Target, a Late embryogenesis abundant protein LEA-2 subgroup domain-containing protein from Poaceae: MAIQHLLLVVFMASILHATSSATTNSTLAVATAYDALVQNNLPRGLLPQGVLSYSLIEGALDVALPYVCDVSISVAGTEYKFRYSRSVGGAIQSESITQVYGVRVQVDQAWVGLSQVQRAGKHVDLQLETARVSLPVRSLARSPECTQI
Starting design, a 75-residue minibinder: QQNQENMTLEQLLAFREQQLQRAIDFYRDEAMIGEIEGQGGLDLNSPNVREYRPFSAHMMEILERRIREAEAAQQ

Computed backbone of the complex, before any changes:
């Protein structure tokens, strides 16, 4: 509790210095990068646990992670592997993120870049450079642990 | 404080500097990832690397526009 409160205060001070008008919209507080996802009807599992900070200006989202890391999620017996850079982001708007950077998905033993996320009802469509993957929103309901590589 | 989206020119310039430093780290991460994935080290011309890079440019374009607007407002 006290450590979380201190980190929030430090984070808010940094945001206030750089983001007194940039990281929040005029009517809603966006306290975390996960809140930015949820407020756009996107599942918070698109980001792993351990987000350090974020910047949001005119829908341009940039999220800081502590290290390059991997996530595995299992959906109906199929394992999906994601790789995150220390900077990940894109242009976020209602139910979509375009111009995604910093995220790769493993397809047929090759890592291919994620370029767009689009929610379609109870599924999230991931547009990759060479493929398209559709996952249930429920499979992304919680932010997964990310293993440093 | 919460219902404000405007940044001063000084805040915009500091934020741009922060984003430039993050872009440097991003390129270093992309180089390391390329080596790990067995793509022959860093190839700045590969589709995977080239398609990932513009995202710092998008936020930077927004910041540059806001900086120009803030400078114009000061005359």
């Amino acid at each position: 509790m006290a450590i979380q409160h201190l980190l929030l205060v430090v984070f808010m001070a940094s945001i206030l210095h750089a983001t007194s008008s940039a990281t929040t919209n005029s009517t809603l507080a966006v306290a975390t990068a996960y809140d930015a996802l949820v407020q756009n009807n996107l599942p918070r599992g698109l980001l792993p646990q351990g987000v350090l900070s974020y910047s949001l200006i005119e829908g341009a989202l940039d999220v800081a992670l502590p290290y390059v890391c991997d996530v595995s999620i299992s959906v109906a017996g199929t394992e999906y592997k994601f790789r995150y850079s220390r900077s990940v982001g894109g242009a976020i708007q209602s139910e979509s993120i375009t111009q995604v950077y910093g995220v790769r998905v493993q397809v047929d033993q090759a890592w291919v870049g994620l370029s767009q996320v689009q929610r379609a009802g109870k599924h999230v469509d991931l547009q990759l450079e060479t493929a398209r993957v559709s996952l249930p929103v429920r499979s992304l309901a919680r932010s997964p642990e990310c293993t440093q590589i | 404080q919460q219902n404000q989206e405007n940044m001063t020119l000084e805040q915009l310039l500091a934020f741009r500097e922060q984003q430039l430093q993050r872009a440097i780290d991003f390129y270093r991460d992309e180089a390391m990832i390329g080596e790990i994935e067995g793509q022959g080290g860093l190839d700045l011309n590969s589709p995977n690397v080239r398609e990932y890079r513009p995202f710092s440019a998008h936020m930077m374009e927004i910041l540059e526009r806001r900086i120009r607007e803030a400078e114009a407002a000061q005359q």

The binding effects discussed here, like the structures, are inferred by computation; none has been observed in an experiment. Residues are numbered along each chain as shown.

The site on the target is built mainly from β-strands and the loops beside them. One part is largely nonpolar, with Ile57, Ala60, Val63, Ala64 and Val68. Around it lie charged residues of both signs: Glu58, Asp62 and Glu129 are acidic, whereas Arg83, Arg86 and Arg104 are basic. Tyr101 and Trp111 add aromatic surface.

The starting binder meets this site with two helices. On helix 1, its Phe15 packs against target Ser55 and Ile57, its Arg22 forms a salt bridge with target Asp62, and its Phe26 packs on target Ser85, Tyr101 and Gly102. Further along, its Asp29, Glu30 and Glu37 pair with target arginines, while its Met32 and Ile33 cover target Val68. On helix 2, its Phe55 lies on target Tyr101, its Met59 and Ile62 pack among small and nonpolar target residues, and its Arg65 and Arg66 pair with target Glu58. Its Glu51 sits close to target Glu129, which has the same charge. This design is the first lead.

The p.Phe55Ile variant is predicted to keep the affinity of the starting design, which remains the current lead. Phe55, on helix 2, packs on target Tyr101, and the isoleucine does the same. The modelled pose shifts: the binder's Phe26 exchanges its contact with target Tyr101 for one with target Ser87, and its Met59 leaves target Ser55. A plausible reason for the unchanged prediction is that isoleucine, though not aromatic, is still a bulky nonpolar side chain.

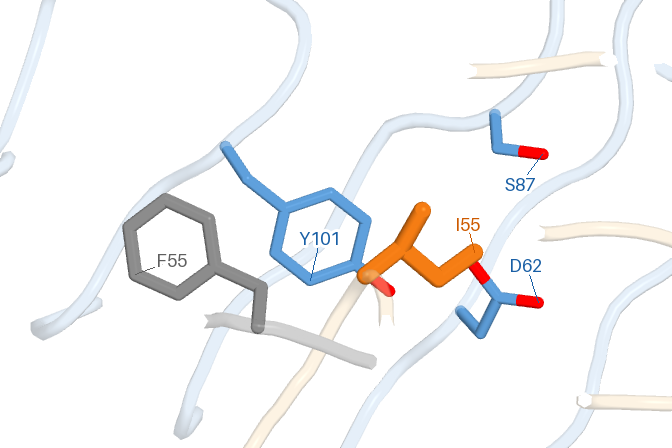
Close-up of p.Phe55Ile with target residues Asp62, Ser87 and Tyr101, showing the old side chain in gray, the new one in orange and the target's residues in blue, with the old binder laid onto the new pose. Only one of the repeated predictions is pictured each time, with dashes for its possible hydrogen bonds; the text follows the consensus of the predictions, so the two can differ.

Engineered into the current lead, the p.Ile33Asn mutation is predicted to preserve binding to the target, and the lead is unchanged. Ile33, on helix 1, packs on target Val68 and Arg104. The asparagine makes only faint contact with target Val68, Ser85 and Ile149, and in the shifted pose the binder's Glu37 loses its salt bridge with target Arg104. A polar side chain would not be expected to suit Val68 as well as isoleucine does, so the contacts do not explain why binding is expected to hold.

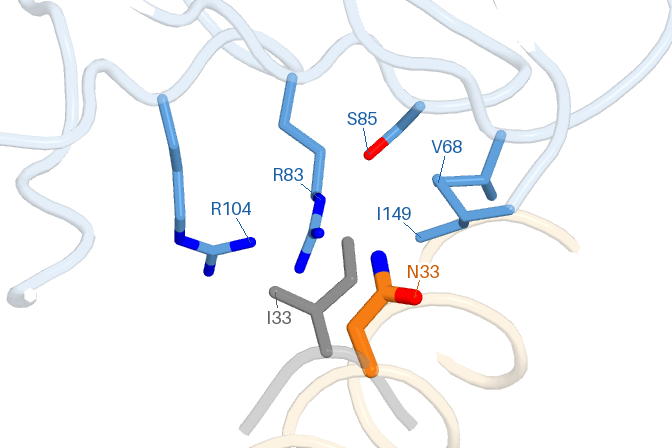
Close-up of p.Ile33Asn with target residues Val68, Arg83, Ser85, Arg104 and Ile149.

For p.Glu37His, the model expects binding to hold, and the current lead stays in place. Glu37, on helix 1, forms salt bridges with target Arg83 and Arg104 and packs on target Trp111. The histidine keeps the Trp111 contact and hydrogen-bonds to Arg83, but the link to Arg104 goes. The pose also shifts, and the binder's Gln19 loses its hydrogen bond to target Asp62. Histidine's ability to combine ring packing with a polar contact may compensate for the lost acidic charge.

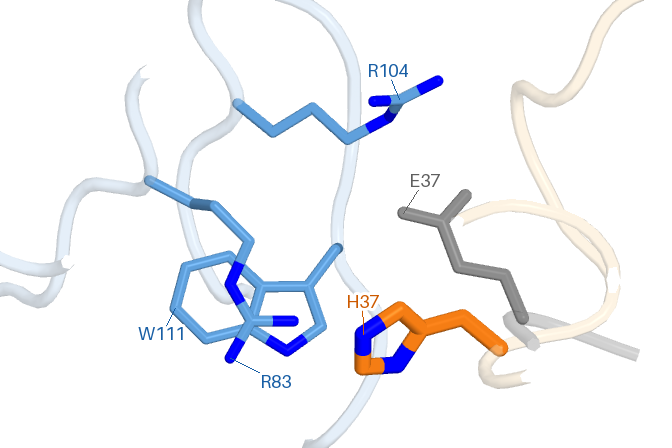
Close-up of p.Glu37His with target residues Arg83, Arg104 and Trp111.

The combination p.Gln4Ser + p.Arg22Glu + p.Glu37Pro likely makes the binder, relative to the current lead, a looser binder, so it is not carried forward. Gln4, in the N-terminal loop, has no steady contact before the change, and the serine only grazes target Leu56 and Ile57. Arg22, on helix 1, holds target Asp62 by a salt bridge, hydrogen-bonds to Ser87 and to the backbone of Val63, and packs on Ala64; the glutamate instead brings a second negative charge near Asp62. Proline at position 37 loses every contact that Glu37 made, and the binder's Met59 leaves target Ser55. Charge reversal beside Asp62 is a likely contributor, but the three mutations are not separated.

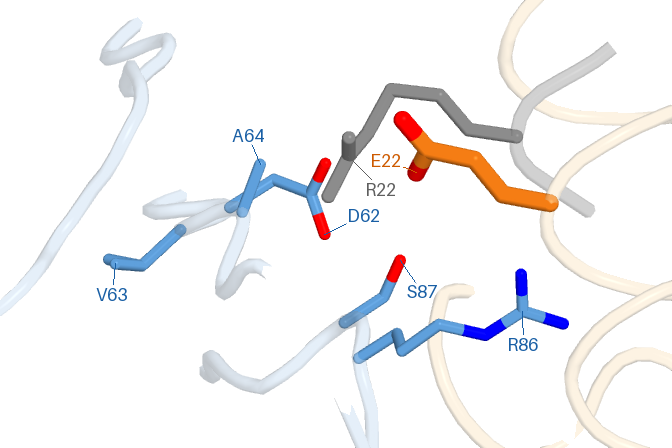
Close-up of p.Arg22Glu with target residues Asp62, Val63, Ala64, Arg86 and Ser87.

The p.Gln11Tyr + p.Gln19Pro + p.Phe26Trp variant is predicted to lose a large amount of affinity for the target, and the current lead stands. All three positions are on helix 1. Gln11 has no steady target contact, Gln19 hydrogen-bonds to target Asp62, and Phe26 packs on target Ser85, Tyr101 and Gly102. No reliable placement is modelled for the new side chains, so their contacts cannot be read. Proline inside a helix commonly disturbs it, which may matter here, but the larger tryptophan and the tyrosine arrive at the same time and the cause stays open.

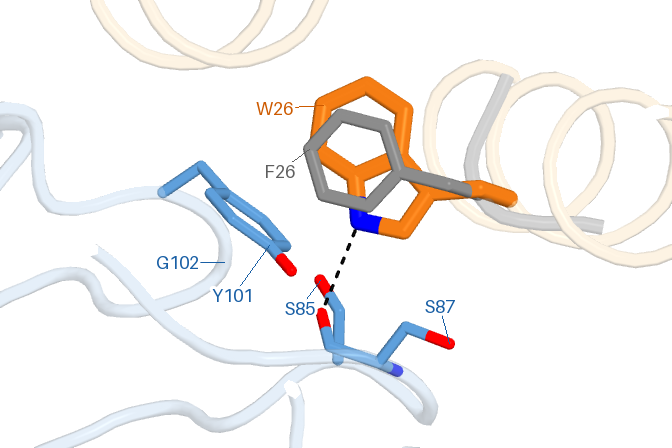
Close-up of p.Phe26Trp with target residues Ser85, Ser87, Tyr101 and Gly102.

Engineered into the current lead, the p.Phe26Tyr mutation is predicted to leave binding to the target as it was, and the lead does not change. Phe26, on helix 1, packs on target Ser85, Tyr101 and Gly102. The tyrosine retains all three contacts and adds a hydrogen bond to the backbone of Gly102, within a shifted pose. The two side chains share an aromatic ring, which probably accounts for the similar packing; the extra hydrogen bond brings no predicted gain.

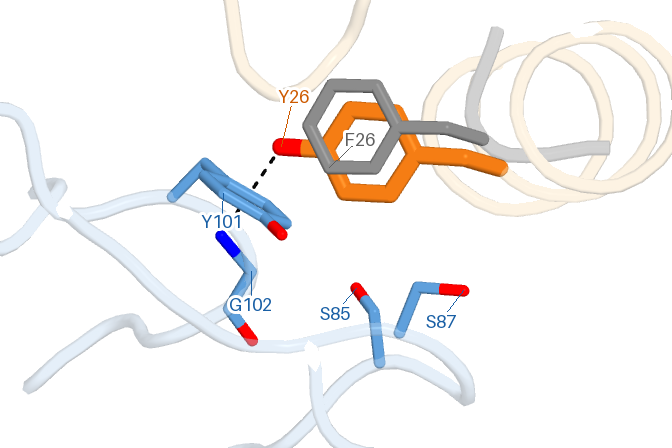
Close-up of p.Phe26Tyr with target residues Ser85, Ser87, Tyr101 and Gly102.

For p.Glu51Gln, the model expects binding to rise, and this variant becomes the current lead. Glu51, on helix 2, sits near target Glu129, a pairing of like charges. The glutamine packs instead on target Gln99, Val100, Tyr101 and Ser115. As the pose shifts, the binder's Gln4 reaches target Ser55, its Asn48 hydrogen-bonds to the backbone of target Gly102, and its Phe55 gains target Ala60. In exchange, its Gln19 loses its hydrogen bond to target Asp62, and its Met59 leaves Ser55 and Ala60. Removing a negative charge from an acidic neighbourhood is the likeliest reason for the gain.

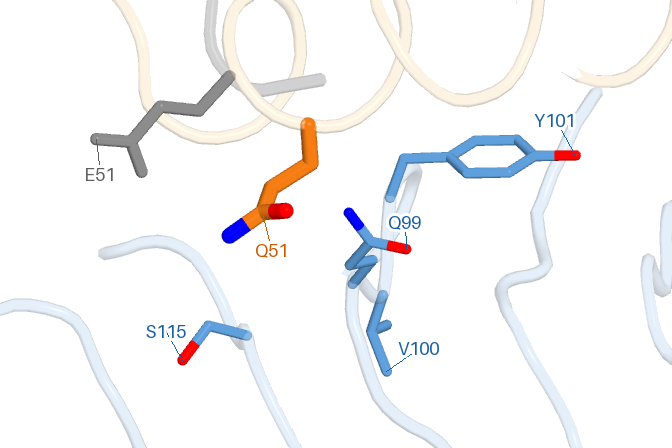
Close-up of p.Glu51Gln with target residues Gln99, Val100, Tyr101 and Ser115, with the old binder laid onto the new pose.

The combination p.Gln1His + p.Phe55Leu + p.Arg66Tyr likely makes the binder, relative to the current lead, neither tighter nor looser, and it is not carried forward. At the N-terminus, Gln1 packs on target Ser53 and the histidine finds no steady partner. On helix 2, Phe55 packs on target Ala60, Leu61, Asp62, Gly90 and Tyr101; leucine keeps Ala60, Gly90 and Tyr101. Arg66 gives up its salt bridge with target Glu58 and its packing on Ile57, and the tyrosine lies on target Leu6 and Leu8 instead. The binder's Gln4 also leaves Ser55 and Ile57, while its Met59 regains Ala60 and Asp62. Leucine's nonpolar bulk may preserve much of the contact at position 55, but the separate effects could be cancelling.

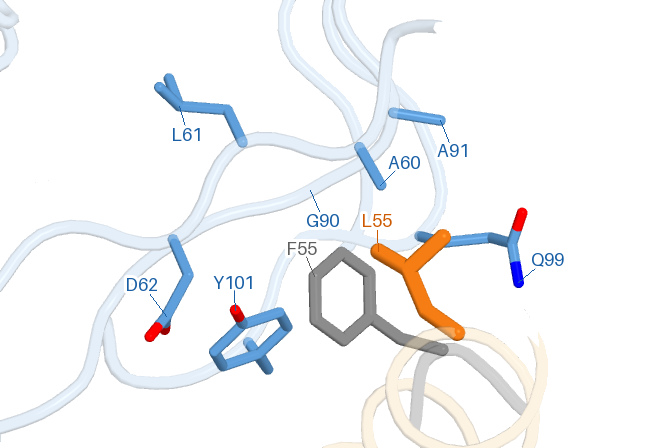
Close-up of p.Phe55Leu with target residues Ala60, Leu61, Asp62, Gly90, Ala91, Gln99 and Tyr101.

The p.His58Arg variant is predicted to keep the affinity of the current lead, which is retained. Position 58, on helix 2, has no steady target contact in this lead, either as histidine or as arginine. The only contact change is that the binder's Phe26 also packs on target Ser87. With nothing at position 58 to lose, an unchanged prediction is unsurprising.

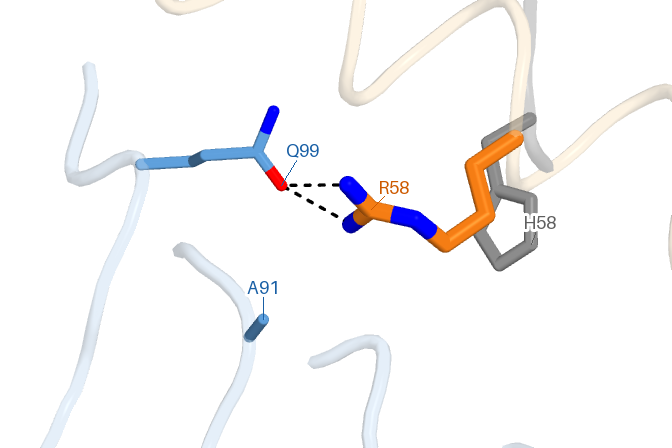
Close-up of p.His58Arg with target residues Ala91 and Gln99.

Engineered into the current lead, the p.Pro47Glu mutation is predicted to loosen binding to the target, so the lead stays. Pro47, on helix 2, packs on target Glu129, and the glutamate has no steady target contact. The pose shifts, and the binder loses Gln4 on target Ser55, Asp29 packing on target Arg86, and the Asn48 hydrogen bond to the backbone of target Gly102. It regains Gln19 to Asp62, and Phe26 on Ser85 and Gly102. An acidic side chain is a poor match for Glu129, which may be why the local contact disappears.

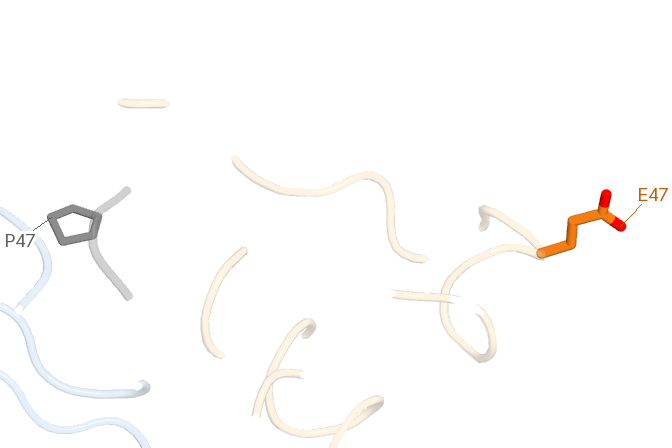
Close-up of p.Pro47Glu with the old binder laid onto the new pose; no target residue is close enough to be drawn.

For p.Asp29Trp + p.Tyr52Leu + p.Ile62Lys, the model expects binding to fall steeply, and the current lead is kept. Asp29, on helix 1, forms a salt bridge with target Arg86, hydrogen-bonds to its backbone, and packs on Val68. On helix 2, Tyr52 packs on target Tyr101, and Ile62 packs on target Ile57 and Glu58. The new side chains have no dependable modelled position. Tryptophan cannot supply the negative charge that pairs with Arg86, a probable part of the loss, though the other two mutations also alter contact residues.

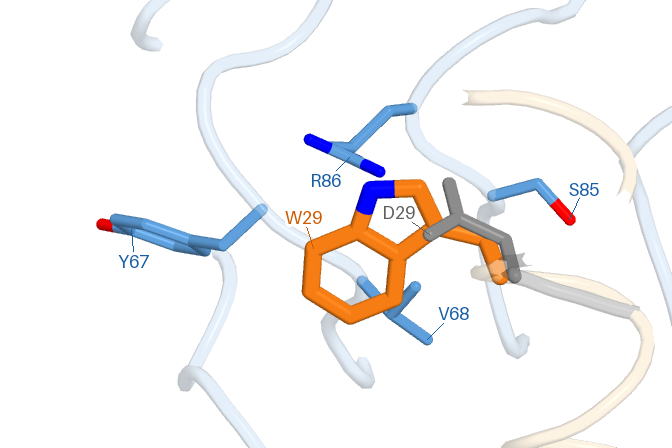
Close-up of p.Asp29Trp with target residues Tyr67, Val68, Ser85 and Arg86, with the variant laid onto the earlier design's pose.

The combination p.Phe15Leu + p.Pro47Ile + p.Gln51Asn likely makes the binder, relative to the current lead, a looser binder, and it is set aside. Phe15, on helix 1, packs on target Ser55, which the leucine touches only lightly. On helix 2, Pro47 loses target Glu129 when it becomes isoleucine, and Gln51 loses Gln99, Val100, Tyr101 and Ser115 when it becomes asparagine. The pose shifts, and the binder's Asn48 and Tyr52 lose their contacts with Gly102 and Tyr101. Asparagine has the same polar group as glutamine on a shorter side chain, so reach may matter at position 51; the share of each mutation is unknown.

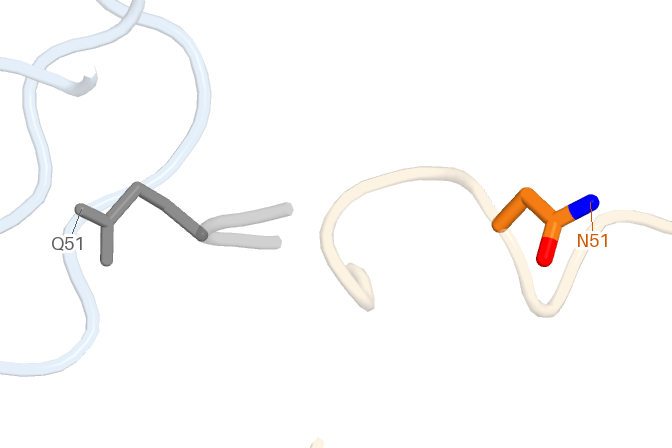
Close-up of p.Gln51Asn with the old binder laid onto the new pose; no target residue is close enough to be drawn.

The p.Glu5Asp + p.Glu37Leu + p.Arg66Lys variant is predicted to lose affinity for the target, leaving the current lead in place. Glu5, in the N-terminal loop, hydrogen-bonds to the backbone of target Glu58, and the shorter aspartate makes no steady contact. At position 37, leucine still packs on target Trp111 but cannot form the salt bridges with Arg83 and Arg104. Lysine at position 66 keeps the salt bridge with Glu58 but not the packing on Ile57 and Glu58. Loss of the acidic group facing two arginines is a reasonable suspect, though not an isolated one.

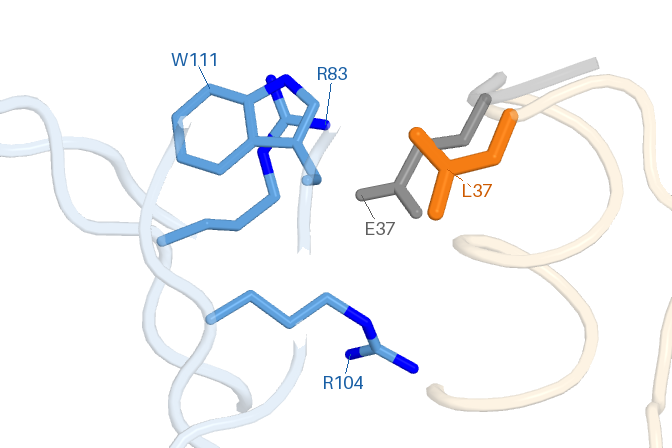
Close-up of p.Glu37Leu with target residues Arg83, Arg104 and Trp111.

Engineered into the current lead, which now carries Gln51, the p.Phe26Tyr mutation is predicted to loosen binding to the target, and it is not kept. Phe26 packs on target Tyr101 here, whereas the tyrosine packs on Ser85, Ser87, Tyr101 and Gly102. Its own contacts therefore increase. Elsewhere, however, the shifted pose loses the binder's Gln4 on Ser55, Pro47 on Glu129, and Asn48 on the backbone of Gly102. These losses may outweigh the local gain, but the contacts do not settle the matter. The same substitution was predicted to be neutral in the starting design, so its effect depends on its surroundings.

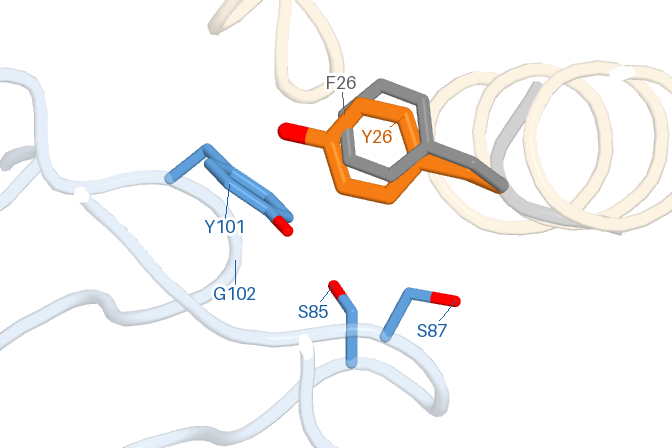
Close-up of p.Phe26Tyr in the lead carrying Gln51, with target residues Ser85, Ser87, Tyr101 and Gly102.

For p.Phe55Gln, the model expects binding to hold, and the current lead is unchanged. Phe55 packs on target Ala60, Leu61, Asp62, Gly90 and Tyr101. The glutamine keeps Gly90 and Tyr101, and both packs on and hydrogen-bonds to target Gln99. The binder's Phe26 and Met59 add contacts with Ser87 and Ala60. A new polar contact may offset the lost nonpolar packing.

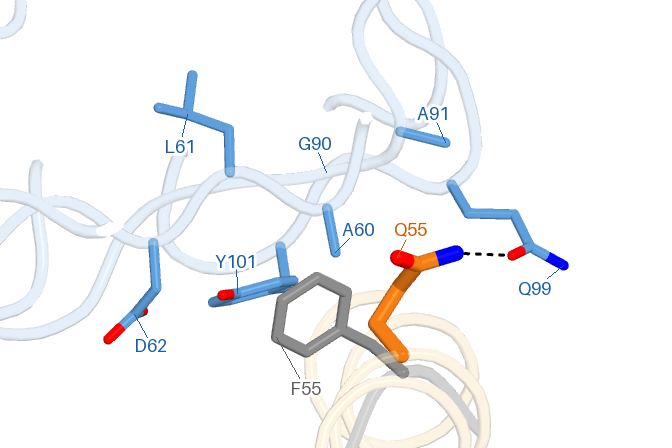
Close-up of p.Phe55Gln with target residues Ala60, Leu61, Asp62, Gly90, Ala91, Gln99 and Tyr101.

The combination p.Phe26Val + p.Asp29Tyr + p.Gln51Phe likely makes the binder, relative to the current lead, a looser binder, and the lead remains. On helix 1, the smaller valine only brushes target Ser87 and Tyr101, and tyrosine at position 29 keeps a hydrogen bond to target Arg86 but not the salt bridge or the contact with Val68. On helix 2, phenylalanine at position 51 holds Gln99 and Ser115 while losing Val100 and Tyr101. All three positions give up contacts, and lost charge pairing with Arg86 is one likely factor among them.

The p.Leu13Arg variant is predicted to keep the affinity of the current lead, which is again retained. Position 13, on helix 1, has no steady target contact before or after the change. The binder's Phe26 gains target Ser87 and its Met59 gains Ala60, without a predicted benefit. The position seems to lie outside the working interface, so even a new positive charge matters little.

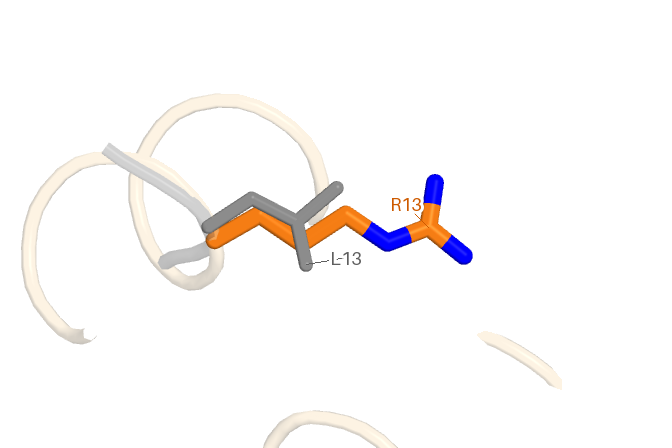
Close-up of p.Leu13Arg; no target residue is close enough to be drawn.

Engineered into the current lead, the p.Arg28Glu + p.Pro47Glu + p.Pro54Arg mutations are predicted to tighten binding to the target, and this variant becomes the current lead. Arg28, on helix 1, has no steady contact, whereas the glutamate forms a salt bridge with target Arg86. On helix 2, glutamate at position 47 packs on target Ser115 and Glu129 despite the like charge of Glu129, and arginine at position 54 packs on target Gln99 where proline touched nothing. The binder's Phe26 also gains Ser87 and its Met32 gains Ile149. The new charge pair with Arg86 is a plausible source of the improvement. Since p.Pro47Glu alone was predicted to weaken binding, its presence here does not show that it helps.

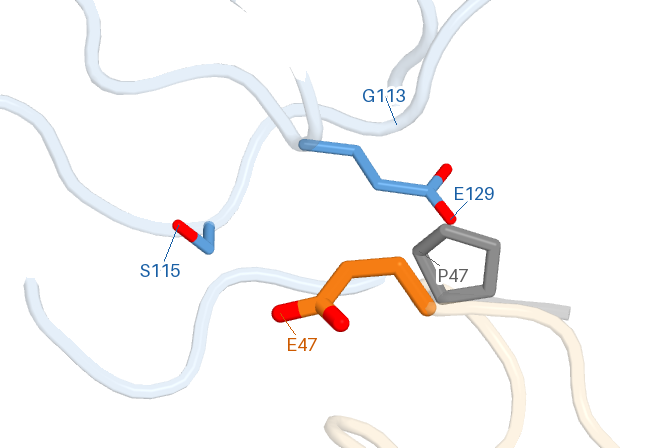
Close-up of p.Pro47Glu, made together with p.Arg28Glu and p.Pro54Arg, with target residues Gly113, Ser115 and Glu129.

For p.Gln4Leu + p.Phe26Asn + p.Leu63Gln, the model expects binding to fall by a wide margin, and the current lead stands. Gln4, in the loop, packs on target Ile57 and hydrogen-bonds to the backbone of Glu58; leucine keeps only the packing. Phe26 packs on target Ser87 and Tyr101, while asparagine merely hydrogen-bonds to the backbone of Ser87. Leu63, on helix 2, has slight contact with Ile57, and glutamine has none. In the shifted pose, the binder's Arg22 loses its hydrogen bonds to the backbones of Val63 and Arg86, and its own backbone loses one to Ser87. Replacing an aromatic ring with a small polar group probably contributes, but the three changes cannot be separated.

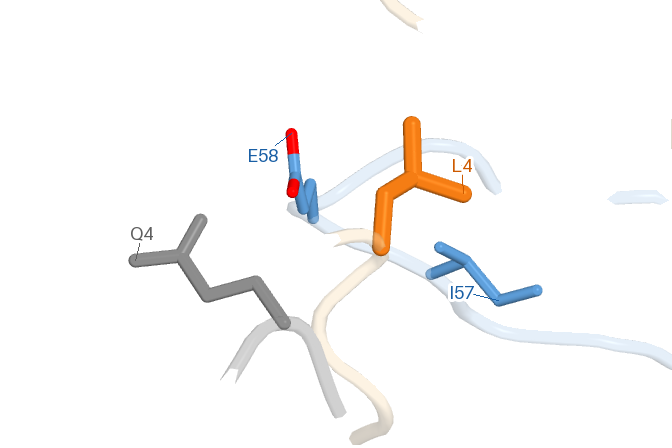
Close-up of p.Gln4Leu with target residues Ile57 and Glu58, with the old binder laid onto the new pose.

The best design overall is therefore the starting binder with p.Arg28Glu + p.Pro47Glu + p.Glu51Gln + p.Pro54Arg, and its predicted improvement over the start is large.

Sequence of the best design: QQNQENMTLEQLLAFREQQLQRAIDFYEDEAMIGEIEGQGGLDLNSENVRQYRRFSAHMMEILERRIREAEAAQQ

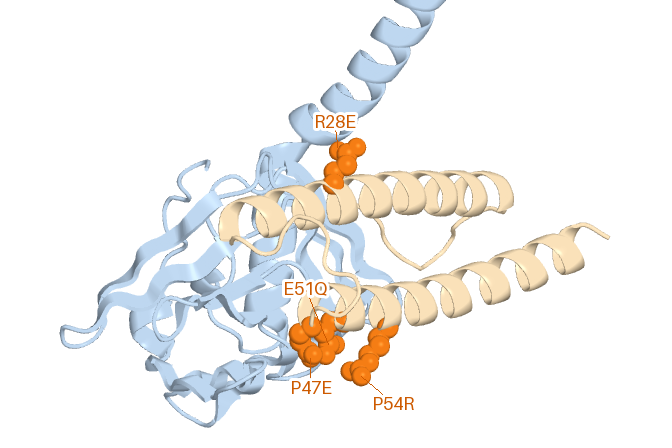
The whole complex of the best design, with the target in pale blue, the binder in pale orange and the side chains that differ from the start as orange spheres.

For this target, the predictions favor a binder that matches the charges around a partly nonpolar site. On helix 1, they favor acidic side chains facing the target's arginines: Asp29 and Glu28 towards Arg86, Glu30 towards Arg104, and Glu37 towards Arg83 and Arg104. Both replacements of Asp29 accompany predicted losses, though always with other mutations. Glu37 is less strict, since histidine is tolerated, while proline and leucine appear only in weaker combinations. Arg22 suits Asp62, and reversing its charge is best avoided, again with the caution that this was modelled alongside other changes.

Position 26 favors phenylalanine. Tyrosine is neutral in one background and unfavorable in another, and tryptophan, valine and asparagine occur only in combinations predicted to be worse. On helix 2, position 51 favors glutamine, which is neutral and long enough to reach Gln99, Val100, Tyr101 and Ser115; glutamate is less favorable, and asparagine and phenylalanine appear only in losing combinations. Position 55 is permissive, accepting phenylalanine, isoleucine or glutamine, with leucine also tolerated in a neutral combination. The arginines at positions 65 and 66 pair with Glu58, although a combination that removes Arg66 is still predicted to hold.

The predictions advise against proline within helix 1 and against giving up the acidic partners of the target's arginines, although the evidence for both comes from combined mutations. Glutamate at position 47 should be judged only in context: it is unfavorable alone but present in the best design, where the contributions of Glu28, Glu47 and Arg54 remain unresolved.